# Editing a minibinder against Streptomyces immunity protein 35

The binder covered a largely helical surface of immunity protein 35 from Streptomyces, where nonpolar side chains lay among several glutamates. Its footprint continued over neighbouring loops and onto strands bearing an arginine, a phenylalanine and a tryptophan.

Target sequence: MTEVSATTEVRSEPESLTPLGHDEYVALLAEVVAESMPRLFAVVQEVGDREDGWVAAWGLAFEDRAEVLPYRGGVRMSLPSAEKALRYFGRGGDVRASLRWIGS

Starting minibinder, 89 residues: DEREARLRRIAGEIMAEGSPELQRIFSERLSRYLELKRIVREAEAYVAENPDDSEELRKKIRLMKRLMDAIYHRSKQDFKVFLEEARRR

The binder met this surface with its second and third helices. All structures and outcomes here were computed from a structural model and remain plausible predictions, untested by experiment. Each step made one edit to the reference, meaning the best design so far, and the edit was carried forward only if it ranked higher.

## 1. I39->Q

Binder I39, in the second helix, rested against target E15 and S16. With glutamine there, the design ranked about level with the reference, and the edit was dropped.

Q39 touched only S16. Elsewhere, binder Q77 gained packing and a backbone hydrogen bond with target F62, while binder R29 lost its salt bridge to target E35 and binder M64 left target L28. These changes may have cancelled out.

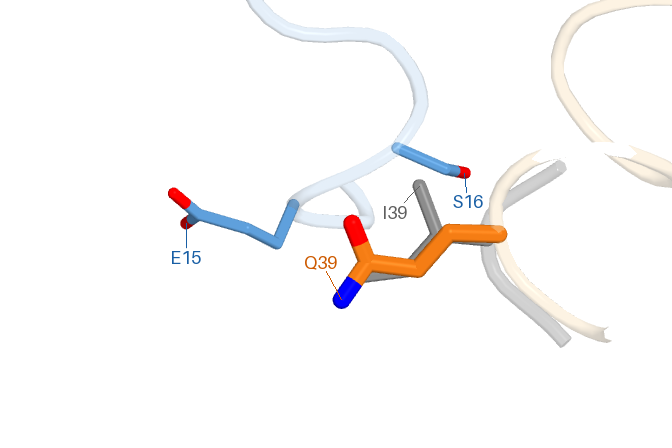
The I39->Q edit, with the old side chain in gray, the new one in orange, and target E15 and S16 in blue. Here and below, any dashes link polar atoms that lie close in one sampled model; a bond that most other predictions lack is treated as absent in the text.

## 2. E85->I

In the third helix, binder E85 only grazed target W101. Isoleucine left the score essentially unchanged and was not kept.

I85 did pack against the tryptophan, as suits a nonpolar side chain, but this contact at the end of the interface apparently added little.

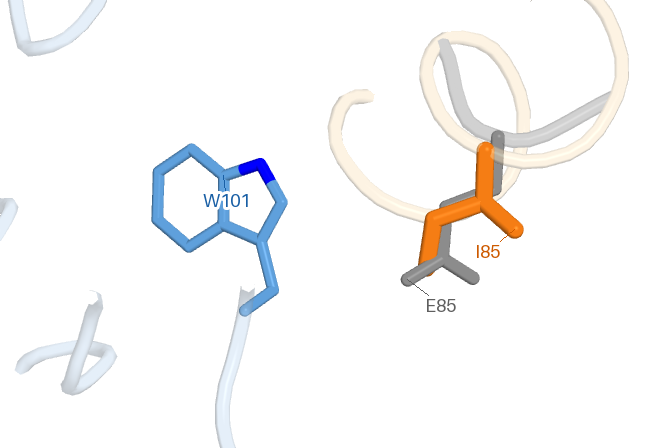
The E85->I edit beside target W101.

## 3. I39->M

Binder I39, still lying against target E15 and S16, was changed to methionine. The modelled interface improved, and this design became the reference.

M39 touched the same target residues. Farther away, binder E85 settled against target W101, and binder M64 lost contact with target L28. A flexible, unbranched side chain may have fitted more comfortably than isoleucine, but the contacts alone did not explain the gain.

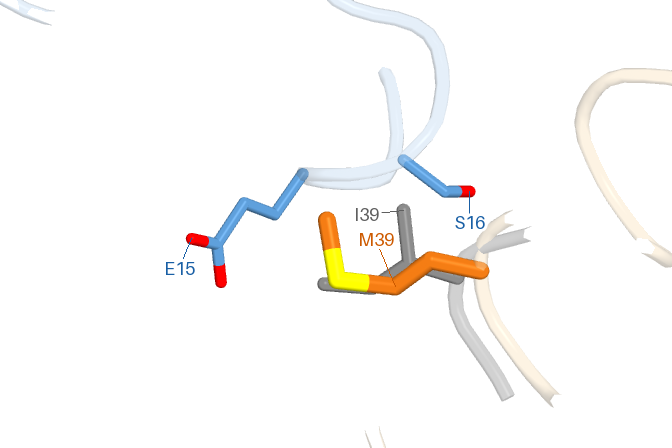
The I39->M edit with target E15 and S16.

## 4. K60->V

Binder K60, in the third helix, hydrogen-bonded to the backbone of target E15 and T18 and to the T18 side chain. It also lay against target L20 and E24, forming a salt bridge with the latter. The valine variant ranked far lower and was discarded.

The model could no longer place the binder with confidence, so no new contacts could be read. Valine is short and uncharged, and losing the lysine's polar network probably removed an anchor.

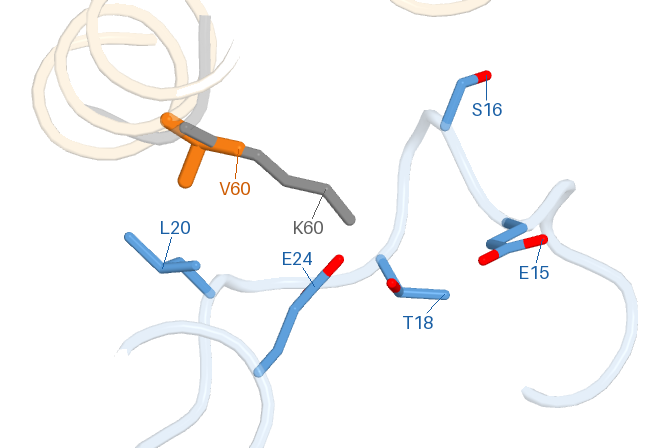
The K60->V variant laid onto the reference pose, with target E15, S16, T18, L20 and E24.

## 5. Q77->L

Binder Q77, in the third helix, sat against target R39 and F62 and hydrogen-bonded to the backbone of A61. By the model, leucine made the design more likely to bind, and it joined M39 in the reference.

L77 gave up the hydrogen bond but packed across target R39, A61, F62 and E63. Binder R74 gained a hydrogen bond to the backbone of target S104, and binder K76 gained packing against target E63. Nonpolar coverage of this patch seemed to be worth more than the glutamine's polar bond.

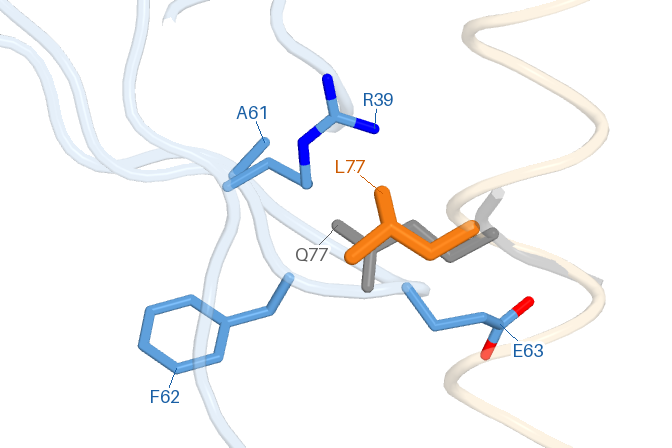
The Q77->L edit among target R39, A61, F62 and E63.

## 6. E56->G

Early in the third helix, binder E56 made only glancing contact with target L20. Glycine ranked neither higher nor lower, so the glutamate stayed.

G56 was similarly marginal to L20. Glycine tends to destabilize helices, but no cost showed here, and there was probably little interface contact to lose.

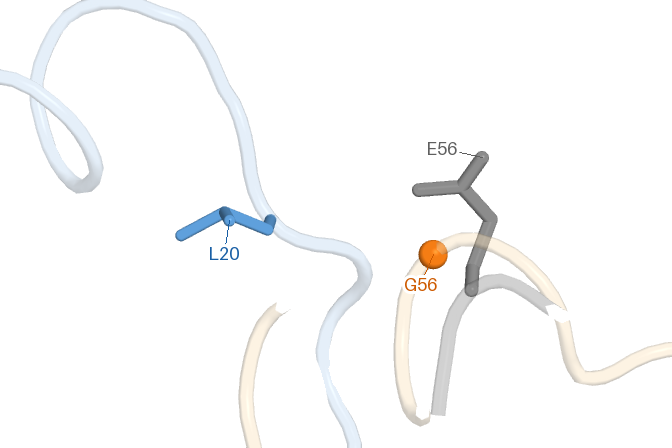
The E56->G edit near target L20.

## 7. K80->N

Binder K80 reached from the third helix to hydrogen-bond with the backbone of target E63. The modelled interface held steady with asparagine, and the reference was unchanged.

The shorter N80 made no lasting contact with the target. The lysine's bond thus appeared dispensable, perhaps because water could satisfy the same backbone group.

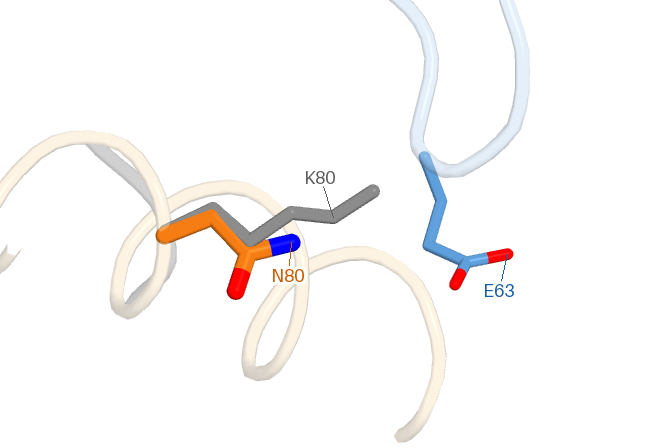
The K80->N edit near target E63.

## 8. R74->V

Binder R74, in the third helix, hydrogen-bonded to the backbone of target A34, M37 and S104, despite lying near the like charge of target R39. With valine, the design was far less likely to bind, by the model, and the arginine was retained.

No reliable bound arrangement emerged. Valine's side chain cannot donate hydrogen bonds, and those bonds presumably mattered much more than any relief from charge repulsion.

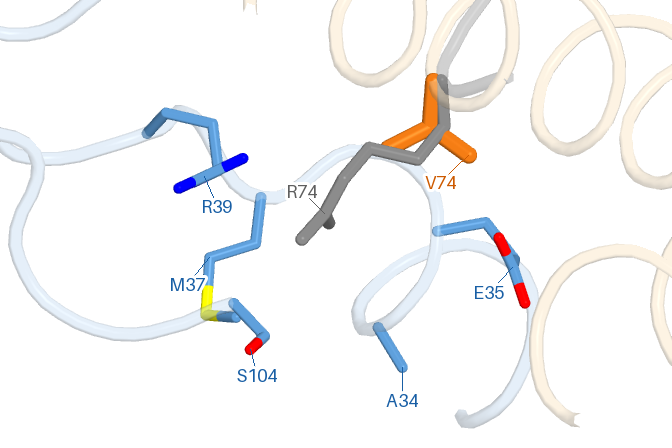
The R74->V variant laid onto the reference pose, with target A34, E35, M37, R39 and S104.

## 9. V81->I

Binder V81, in the third helix, nestled against target R39 and W101. Isoleucine was comparable by the score and was not adopted.

I81 kept the same partners. The site seemed to accept an extra carbon on a similarly branched side chain without rewarding it.

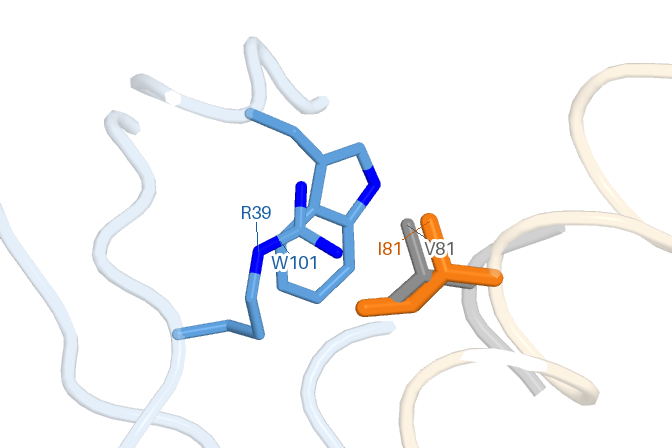
The V81->I edit with target R39 and W101.

## 10. V81->F

The same binder valine, against target R39 and W101, was changed to phenylalanine. This time the modelled interface deteriorated, so V81 remained.

F81 still touched R39 and W101. However, binder R74 lost its hydrogen bonds to the backbone of target A34 and S104 and no longer lay near target R39. The bulky ring may have shifted the helix enough to disturb that arginine.

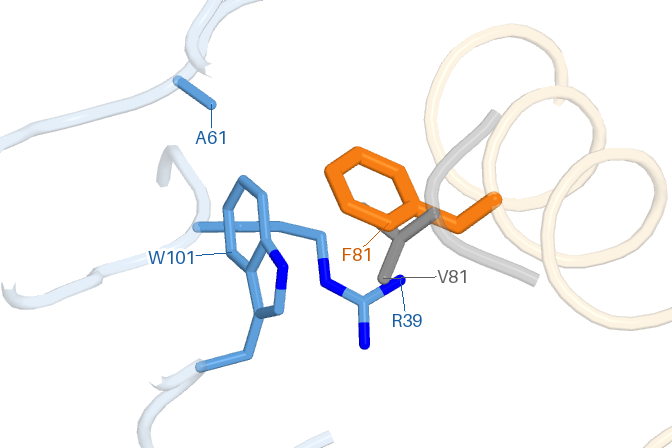
The V81->F edit with target R39, A61 and W101.

## 11. D78->E

Binder D78, in the third helix, formed a salt bridge with target R39. Lengthening it to glutamate made no real difference to the ranking, and the edit was set aside.

E78 kept the bridge and added packing against R39. Binder K80 gained a salt bridge to target E63, while binder R74 lost its backbone bond to target A34 and its proximity to target R39. Either acid appeared able to pair with the target's arginine.

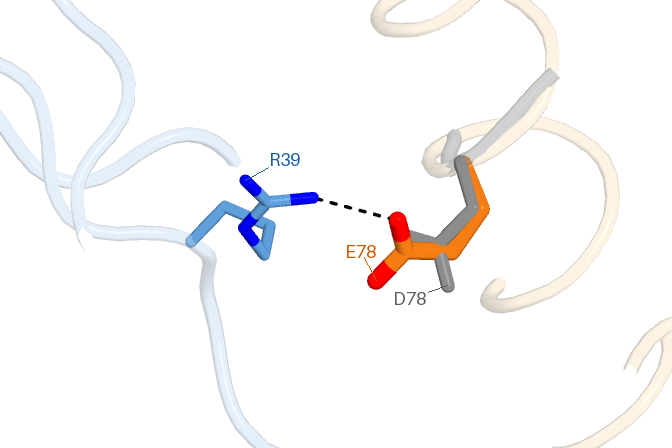
The D78->E edit beside target R39.

## 12. M39->R

Binder M39 lay along target E15 and S16. An arginine in its place ranked alongside the reference, which kept its methionine.

The new arginine packed against the same residues without forming a salt bridge to E15, and binder R74 gained contact with target E35. Arginine's long aliphatic stem may have stood in for methionine.

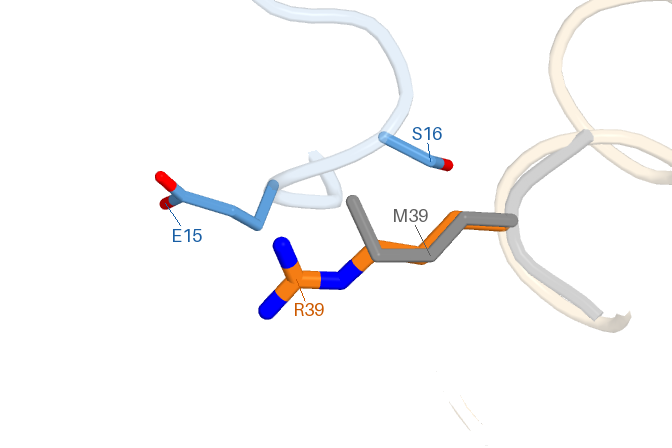
The M39->R edit with target E15 and S16.

## 13. E56->Y

Binder E56, which just brushed target L20, was replaced by tyrosine. The model found the design about as likely to bind as before, and the edit went no further.

Y56 reached target P19, but binder R74 lost its hydrogen bond to the backbone of target S104. The new contact was perhaps too peripheral to help, or was offset by that loss.

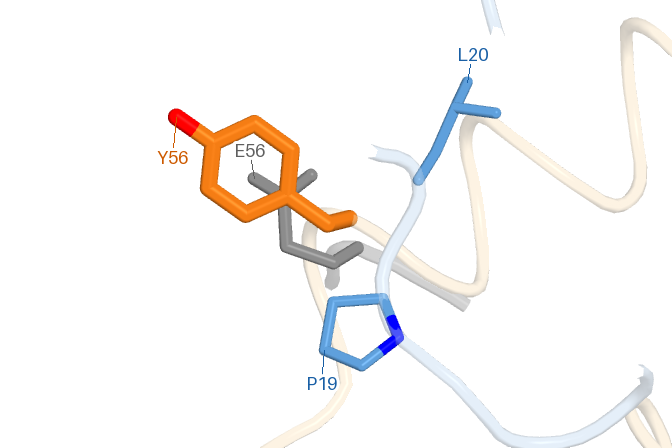
The E56->Y edit near target P19 and L20.

## 14. L77->T

Binder L77 covered target R39, A61, F62 and E63. Threonine proved inferior by the score, and leucine stayed.

T77 scarcely reached any of these residues. Being shorter and more polar, it probably left exposed the patch that leucine had filled.

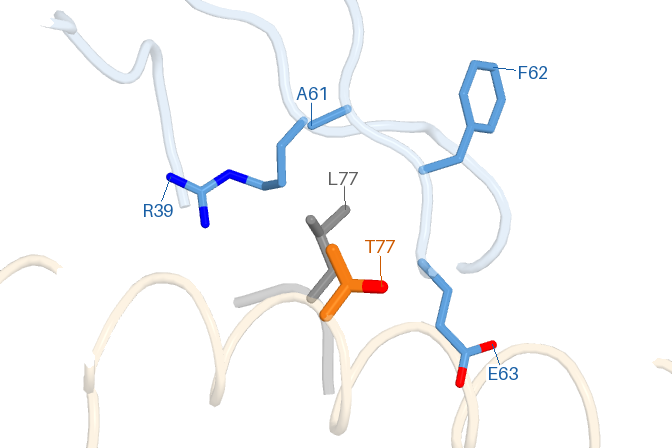
The L77->T edit among target R39, A61, F62 and E63.

## 15. L67->F

Binder L67, in the third helix, pressed against E31, V32 and E35 on a target helix. The phenylalanine variant ranked lower and was dropped.

F67 kept those partners, but binder R74 lost its bonds to the backbone of target A34 and S104. As in step 10, a larger ring may have altered how the helix sat, at the arginine's expense.

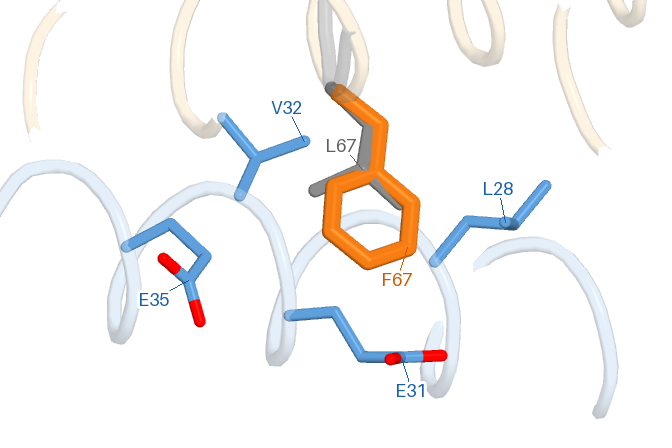
The L67->F edit with target L28, E31, V32 and E35.

## 16. L77->V

Binder L77, spanning target R39, A61, F62 and E63, was changed to valine. The modelled interface deteriorated, and the reference stood.

V77 touched R39 and E63 but missed A61 and F62, and binder E42 lost its packing against target S16. Together with step 14, this suggested that the site needed leucine's reach as well as its nonpolar character.

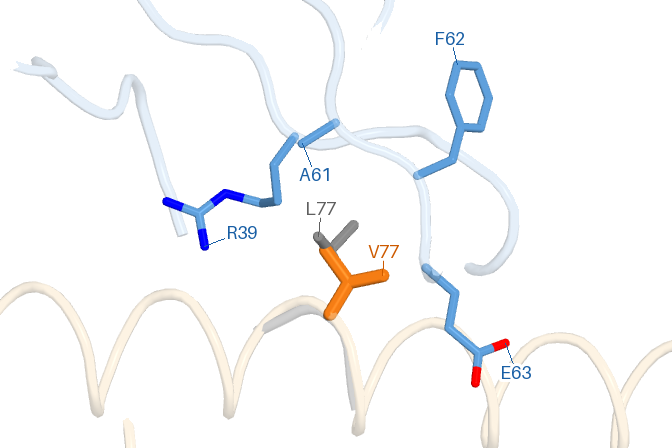
The L77->V edit among target R39, A61, F62 and E63.

## 17. M39->Y

Tyrosine replaced binder M39, which had contacted target E15 and S16. By the score, the result was on a par with the reference, so methionine was retained.

Y39 packed against target S16 and L17 and hydrogen-bonded to the backbone of S16 and T18. Meanwhile, binder E42 lost its hydrogen bond and packing with S16, and binder K60 lost its bond to the backbone of target E15. The tyrosine seemed to trade existing interactions for others of similar value.

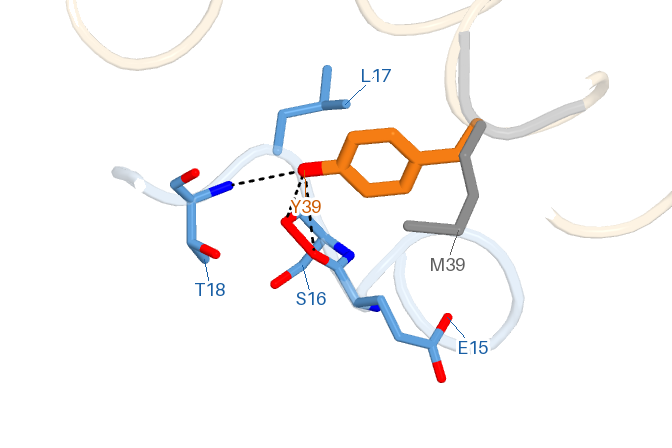
The M39->Y edit with target E15, S16, L17 and T18.

## The final design and the target's preferences

The best design carried I39->M and Q77->L. It ranked far higher than the start, and its interface was predicted with confidence.

Final sequence: DEREARLRRIAGEIMAEGSPELQRIFSERLSRYLELKRMVREAEAYVAENPDDSEELRKKIRLMKRLMDAIYHRSKLDFKVFLEEARRR

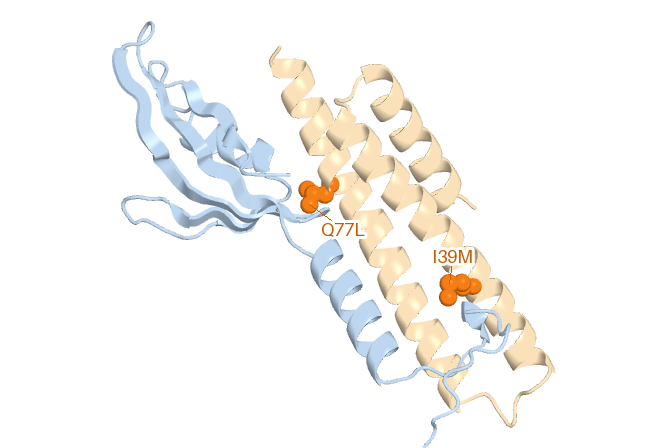
The final complex, with the target in pale blue, the binder in pale orange, and the side chains changed by I39->M and Q77->L as orange spheres.

The predictions favored long, basic hydrogen-bond donors at binder K60 and R74, both reaching the target's backbone, with K60 also pairing with target E24. At binder position 77 they preferred leucine to glutamine, threonine or valine for covering target R39, A61, F62 and E63. Moderate aliphatic side chains suited binder positions 67 (leucine) and 81 (valine or isoleucine), and either acid served at 78. At binder position 39, methionine outranked isoleucine, with arginine and tyrosine about as good as methionine. Binder positions 56, 80 and 85 were indifferent to the edits tried.

By the model, the changes to avoid were replacing K60 or R74 with a short nonpolar residue, shortening L77, and putting phenylalanine at 67 or 81. Overall, the predictions favored a binder that filled the patch around target F62 while preserving the backbone hydrogen bonds made by its own K60 and R74.